The target is the archaeal large ribosomal subunit protein uL13.

Target sequence: MVDASHLGGMVNIDATDQIAGRLCSKVAKLILVGKRVTVVNAERALISGARNSVIRQWMERLEIASRVNPIYGPIHPRRPDTILRRMVRGMVPRRKPKGAAAMKRLRIYIGVPEEMKAMNFARFEDAQATRPIPVYITVKELSKNLGWSE

Starting binder sequence: MSIKELAEELFKIARKFLKDPYNEYYKREARRLLEEIFREYMDTDENDEIDLLIFKALIIQLIVEMF

Structure prediction before any mutation:
């Protein structure tokens, strides 16, 4: 359980098996109130999606744009940490100084950096995937479909 | 508007955006709708249908940001 009442404190989060949208919603709330948030294992977060048809559809259109304008090709890699960071950015008021400052309080990592392996990481109870539903894909899988090579 | 209604409007704009991705009107409308959807989502209880809509919105956000 993460307590947002500790303004200016640090919150360390393991994204493993957390629903990405829910995880990012909680992270956004914490950085907006002044917490410094570190997220590890970004690639292991889960996305609710039984179909990759939307991804395939958009990827086909991106490939067309890449051929027309080389600055788009290959599709700019969508690293797992960047995907989560951009989701959080969509949830904060990015045009205001408070939103920009909040985003500076956020660190997101693929895996666990060596220097952080001894640290304790919490998980958001409300974002934890609790159903054995086979409809989740990982942010890693999404990332690879968007052009990321590990 | 509800997340479902906002998402339907976003999907309409996204289809137009794909046909004309340098059109500033579609880009601005997509961004406006995305902001509303993500803000509304922050206060929404866990719901599989809504989480799927948010995934689709994320994909649209990533694509719109490329142009």
């Amino acid at each position: 359980m993460v307590d947002a009442s500790h303004l200016g404190g640090m919150v360390n989060i393991d994204a493993t098996d957390q629903i990405a949208g829910r995880l990012c919603s909680k992270v956004a709330k914490l950085i907006l109130v002044g917490k410094r948030v570190t997220v590890v294992n970004a690639e292991r977060a889960l996305i609710s999606g039984a179909r990759n048809s939307v991804i395939r559809q958009w990827m086909e259109r991106l490939e067309i744009a890449s051929r027309v304008n080389p600055i788009y090709g290959p599709i700019h890699p969508r690293r797992p940490d960047t995907i989560l960071r951009r989701m959080v950015r969509g949830m904060v008021p990015r045009r205001k100084p408070k939103g920009a400052a909040a985003m500076k309080r956020l660190r997101i990592y693929i895996g666990v950096p060596e220097e952080m392996k001894a640290m304790n990481f919490a998980r958001f109870e409300d974002a934890q995937a609790t159903r054995p539903i086979p409809v989740y894909i990982t942010v890693k899988e999404l990332s690879k479909n968007l052009g990321w090579s590990e | 508007m509800s997340i479902k209604e906002l998402a339907e409007e976003l999907f309409k704009i996204a289809r137009k955006f794909l046909k004309d991705p340098y059109n500033e009107y579609y880009k601005r409308e997509a961004r406006r709708l995305l902001e509303e959807i993500f803000r509304e989502y922050m206060d929404t209880d866990e719901n599989d249908e809504i989480d799927l809509l948010i995934f689709k919105a994320l994909i649209i956000q990533l694509i719109v940001e490329m142009f």

Every structure and binding effect described here is computed, and none has been measured.

The first variant changes the binder's Lys56→Thr, in helix 3, where the lysine has no lasting contact with the target. For binding, the change is predicted to be inconsequential. Threonine finds no partner either, which probably explains the tie. The starting design remains the incumbent, the best so far and the basis for the next variant.

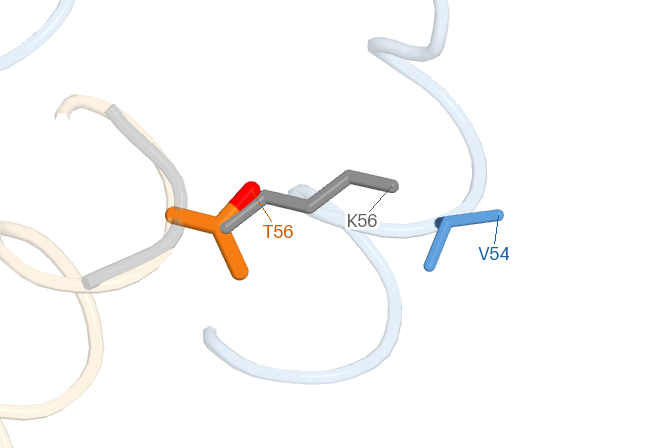
Lys56→Thr near the target's Val54, with the old side chain gray, the new one orange and target residues blue. The close-ups each come from a single predicted structure, whose polar contacts are dashed; the text counts only contacts that most of the models share.

Phe38→Met replaces a helix 2 ring that rests against the target's Gly90 and Met91. The computed effect on binding is negligible, and the incumbent stays. Methionine covers the same residues, suggesting that this nonpolar patch does not require an aromatic ring.

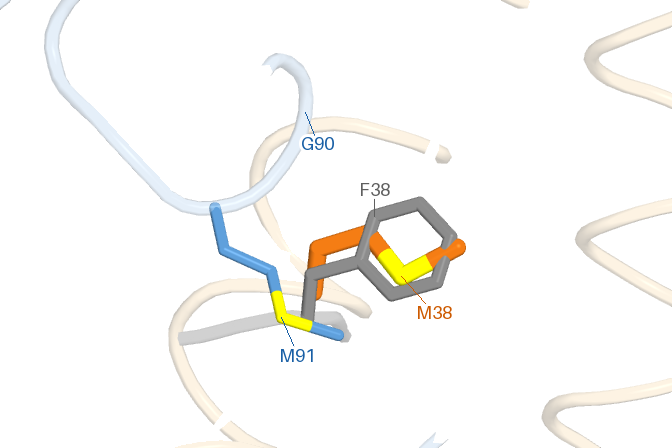
Phe38→Met beside the target's Gly90 and Met91.

Phe38→Val alters that same contact, while Glu65→Met removes a helix 3 salt bridge to the target's Arg86. The predicted consequence for complex formation is a large loss, and both are discarded. The binder can no longer be placed reliably. Valine may reach too little of the patch, and methionine cannot balance arginine's charge, but their effects cannot be separated.

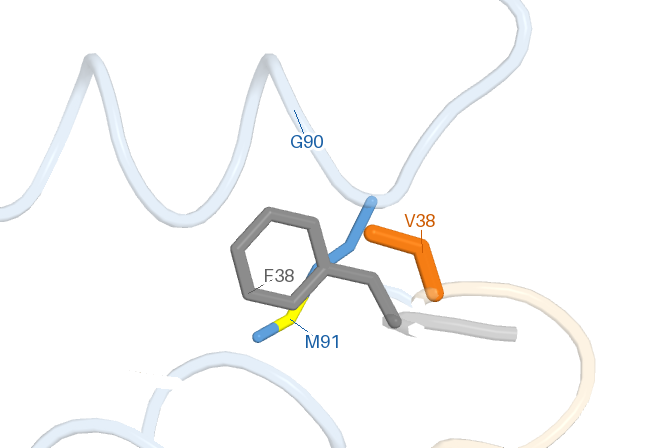
Phe38→Val with the target's Gly90 and Met91.

Leu52→Gln changes a helix 3 residue lying against the target's Gly49. For binding, the change is predicted to be beneficial, and this variant becomes the incumbent. Glutamine keeps Gly49 and also reaches the target's Ser48. An amide plausibly suits this stretch of hydroxyl and backbone groups better than a hydrocarbon does.

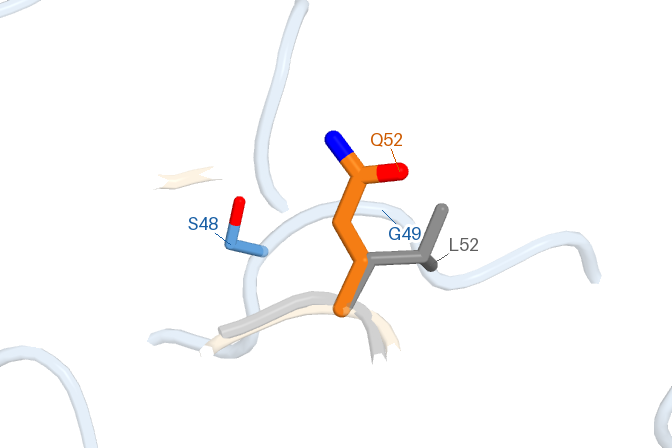
Leu52→Gln next to the target's Ser48 and Gly49.

Next come Tyr41→Asp and Asp48→Tyr. In helix 2, Tyr41 touches the target's Gly21 and Met91 and hydrogen-bonds to the backbone of Arg22. In helix 3, Asp48 forms salt bridges with the target's Arg22 and Arg131. The pair is modelled as highly unfavorable and is dropped. No dependable complex emerges, perhaps because aspartate cannot replace the ring's surface or because tyrosine crowds position 48.

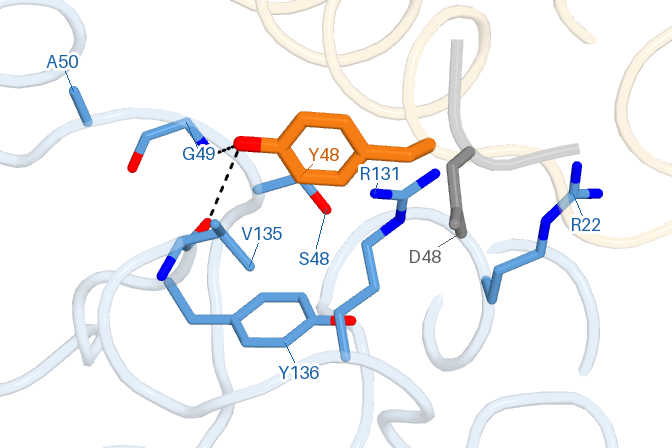
Asp48→Tyr among the target's Arg22, Ser48, Arg131 and Tyr136.

Asp48→Gln neutralizes the same aspartate, and Ala14→Met enlarges a helix 1 residue touching the target's Trp58. The expected consequence for complex formation is no real difference, so the incumbent holds. Met14 has no persistent partner, and Gln48 only grazes the target's Ser48, Val135 and Tyr136. The aspartate's salt bridges appear dispensable.

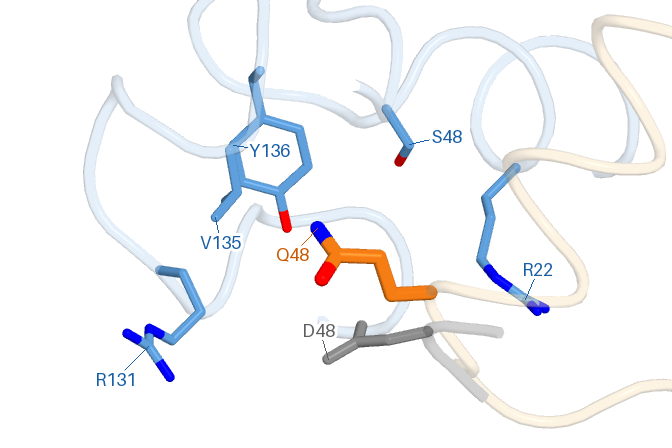
Asp48→Gln with the target's Arg22, Ser48, Arg131, Val135 and Tyr136.

Asp48→Asn again removes that charge, while Gln52→Asn shortens the side chain against the target's Ser48 and Gly49. For binding, the pair is predicted to matter little, and neither is kept. Asn48 skims the target's Ser48, and Asn52 hydrogen-bonds to the Gly49 backbone. Position 52 seems to accommodate either amide.

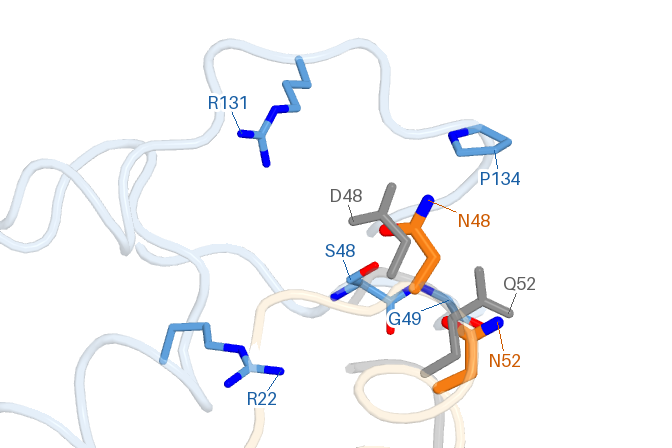
Asp48→Asn and Gln52→Asn near the target's Arg22, Ser48, Gly49 and Arg131.

Tyr22→Ile changes a loop residue that meets the target's Tyr72, and Arg31→Trp removes a helix 2 positive charge close to the target's Arg94. Together they have essentially no computed effect, leaving the incumbent in place. Ile22 still meets Tyr72, and Trp31 lies against Arg94. Relieving like-charge repulsion could be expected to help, and the contacts do not explain the tie.

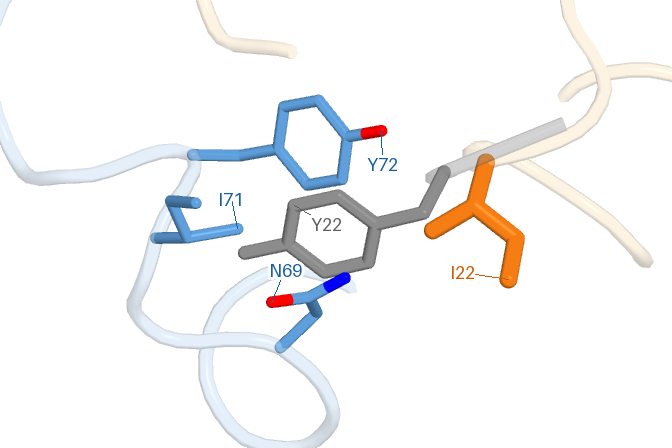
Tyr22→Ile alongside the target's Asn69, Ile71 and Tyr72.

Asp45→Tyr, in a loop, and Lys56→Gln, in helix 3, both replace residues without a stable partner in the incumbent. The predicted consequence for complex formation is a gain, and both are carried forward. Tyr45 remains unengaged, but Gln56 touches the target's Val54 and hydrogen-bonds to Trp58. Glutamine may supply reach that threonine lacked, without lysine's charge, although Tyr45 could contribute too.

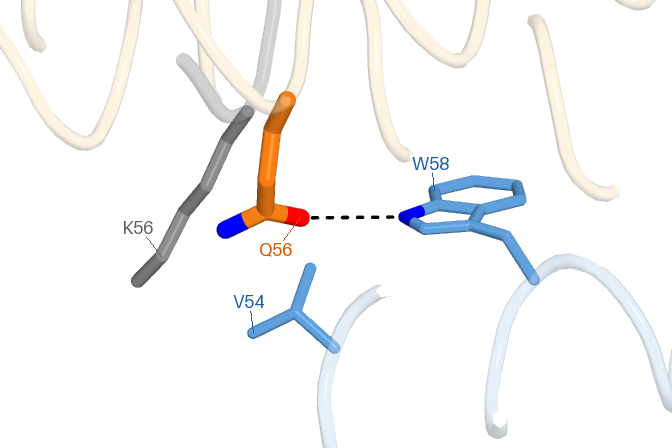
Lys56→Gln by the target's Val54 and Trp58.

Phe38→Pro removes a ring now touching the target's Met87, Gly90 and Met91, while Ile54→Phe enlarges a helix 3 residue that only brushes Met87. For binding, the combination is predicted to be beneficial, giving a new incumbent. Pro38 retains Gly90 and Met91, and Phe54 spreads across Gly21, Met87 and Met91. Elsewhere, the binder's Gln52 gains hydrogen bonds to the target's Ser48 and Asn52. The new ring may take over the methionine patch from the old one, though neither change is tested alone.

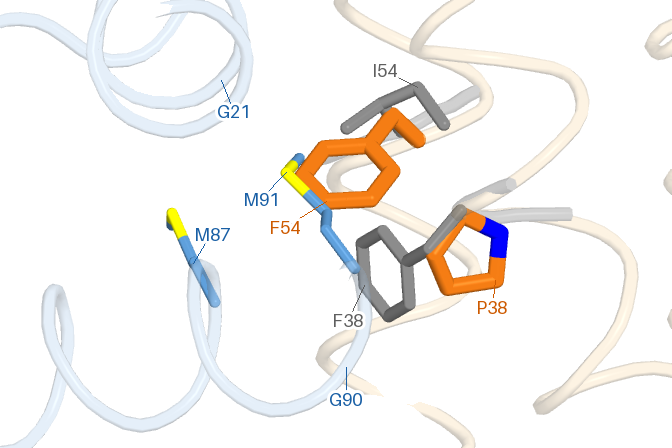
Phe38→Pro and Ile54→Phe around the target's Gly21, Met87, Gly90 and Met91.

Gln61→Arg changes a helix 3 residue in faint contact with the target's Arg86. It is modelled as strongly unfavorable and is rejected. The arginine lies against the target's Gly90, and the binder's Gln52 loses its hydrogen bond to Ser48. A likely cause is the added positive charge near the target's Arg86 and Arg89.

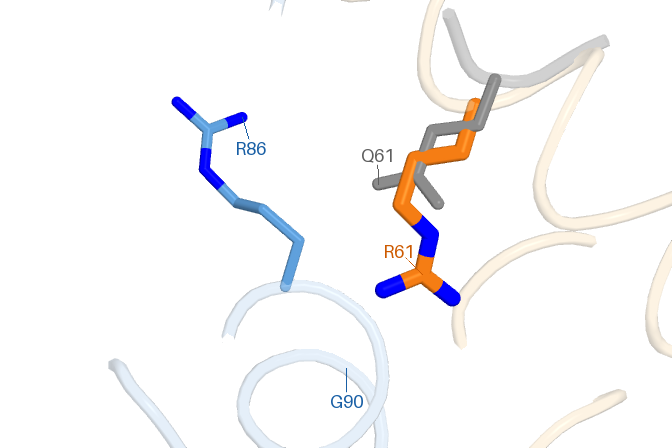
Gln61→Arg near the target's Arg86 and Gly90.

Arg15→Ile replaces a helix 1 residue grazing the target's Trp58, and Leu62→Asn a helix 3 residue nestled against the target's own Leu62 and Pro77. The computed consequence for complex formation is a severe loss, so the incumbent stands. The binder's placement becomes uncertain. Putting a polar amide into a hydrophobic contact is the likelier cause, but Ile15 cannot be cleared.

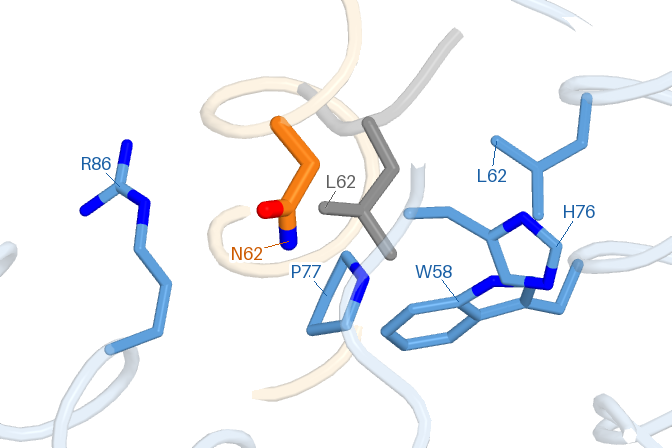
Leu62→Asn amid the target's Trp58, Leu62, Pro77 and Arg86.

Ile59→Val and Ile60→Val trim neighbors in helix 3. Both isoleucines touch the target's Trp58, and Ile59 also meets its Met59 and Leu62. For binding, the pair is predicted to be harmful and is set aside. Both valines keep Trp58, but Val59 loses Met59, and the binder's Gln52 loses its hydrogen bonds. The shorter side chains probably fill this hydrophobic surface less completely.

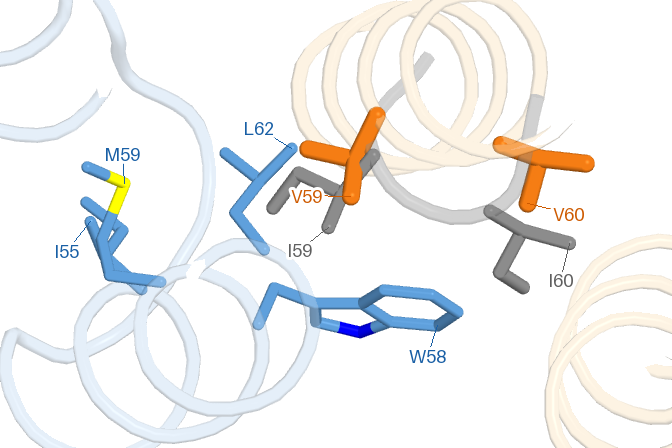
Ile59→Val and Ile60→Val against the target's Trp58, Met59 and Leu62.

Leu58→Phe enlarges a helix 3 residue that contacts the target's Met87. The change is modelled as favorable and joins the incumbent. The ring keeps Met87 and adds the target's Trp58, Ile83 and Arg86. The binder shifts, and its Ala14 and Leu18 leave Trp58. Phenylalanine apparently fills a largely nonpolar space that leucine only partly occupied.

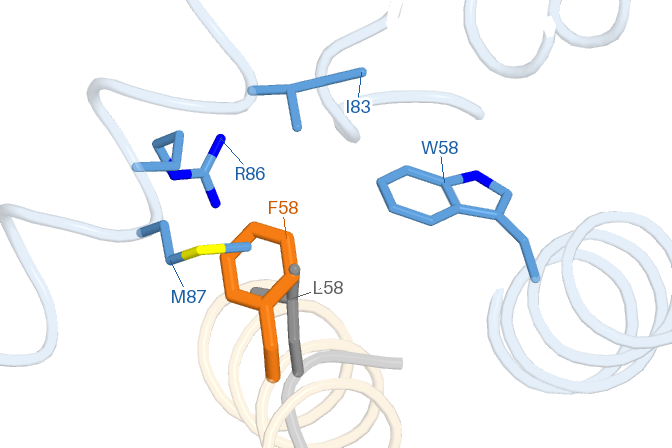
Leu58→Phe among the target's Trp58, Ile83, Arg86 and Met87.

Leu18→Glu puts a charge in helix 1, where leucine now touches the target's Ala65. The expected consequence for complex formation is little difference, and leucine stays. Glutamate forms a salt bridge with the target's Arg61, which may merely offset the lost nonpolar contact and the cost of shedding water.

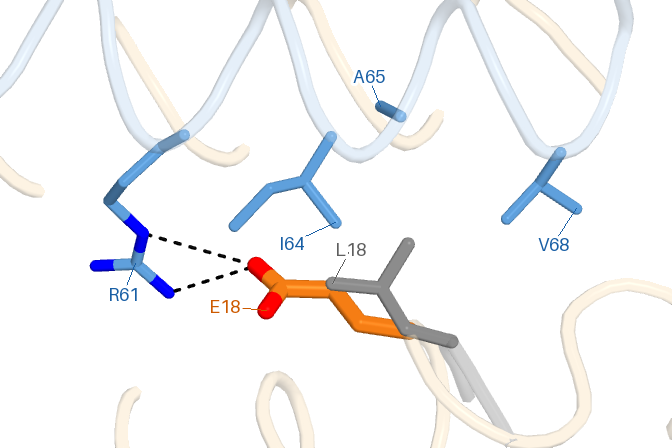
Leu18→Glu near the target's Arg61 and Ala65.

Phe55→Glu and Phe58→Val replace two helix 3 rings. Phe55 contacts the target's Ile47, Val54, Trp58 and Leu142, while Phe58 spans its Trp58, Ile83, Arg86 and Met87. For binding, the pair is predicted to be harmful, and the incumbent is retained. The binder moves, Glu55 hydrogen-bonds to the target's Gly21 and Ser48, and Val58 keeps only Met87. The new polar bonds apparently cannot repay the lost hydrophobic burial.

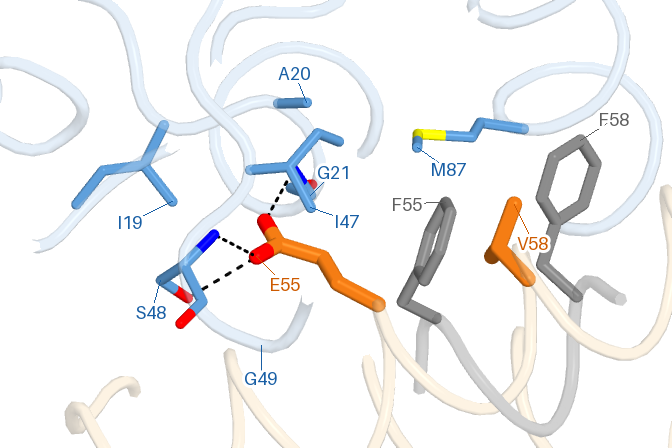
Phe55→Glu and Phe58→Val with the target's Gly21, Ile47, Ser48 and Met87.

Met42→Ala shortens a helix 2 residue touching the target's Ser25, Lys29 and Met91, and Glu46→Lys reverses a loop charge that skims the target's Arg22. The pair is computed to be favorable and is adopted. Ala42 only brushes Ser25 and Lys29, while Lys46 lies along Arg22. These contacts do not readily explain the gain, since nonpolar surface is lost and like charges approach.

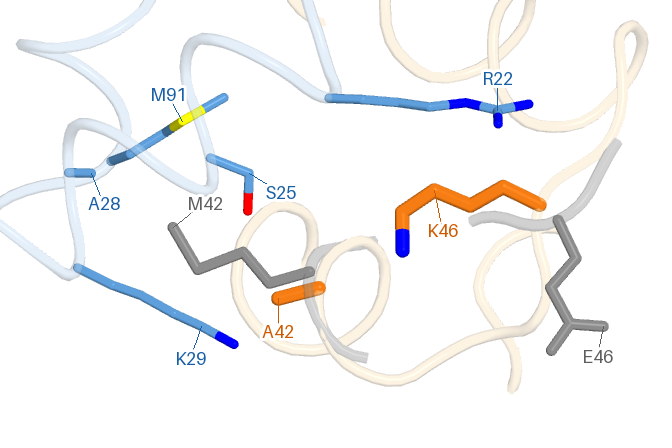
Met42→Ala and Glu46→Lys near the target's Arg22, Ser25, Lys29 and Met91.

This incumbent is the best design overall, carrying Phe38→Pro, Met42→Ala, Asp45→Tyr, Glu46→Lys, Leu52→Gln, Ile54→Phe, Lys56→Gln and Leu58→Phe. It is predicted to bind far better than the starting design, with a confidently modelled interface.

Final binder sequence: MSIKELAEELFKIARKFLKDPYNEYYKREARRLLEEIPREYADTYKNDEIDQLFFQAFIIQLIVEMF

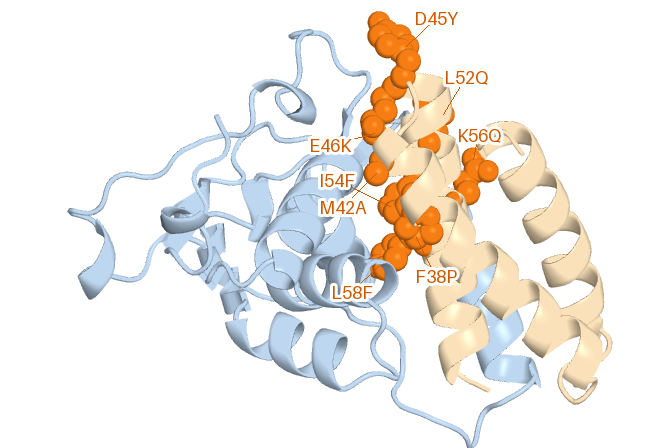
The final complex, with the target pale blue, the binder pale orange and side chains that differ from the start shown as orange spheres.

The predictions favor a binder whose helix 3 presents large hydrophobic side chains. Phe54 covers the target's Met87 and Met91, Phe55 meets Ile47, Val54, Trp58 and Leu142, and Phe58 reaches from Trp58 to Met87. The binder's Ile59 and Leu62 extend the contact around the target's Trp58. Of these, only position 58 is tested by a change made alone.

Around this core, the models favor an amide at binder position 52, facing the target's Ser48 and Gly49, and neutral glutamine at 61. They also retain the binder's Tyr41 against the target's Gly21 and Arg22, and its Asp51 and Glu65 paired with target arginines. Binder positions 18, 22, 31 and 48 tolerate some substitution, and a new salt bridge need not bring a gain. The predictions argue against arginine at 61, against shrinking the hydrophobic core or making it polar, and, less certainly, against giving up Tyr41 or Glu65.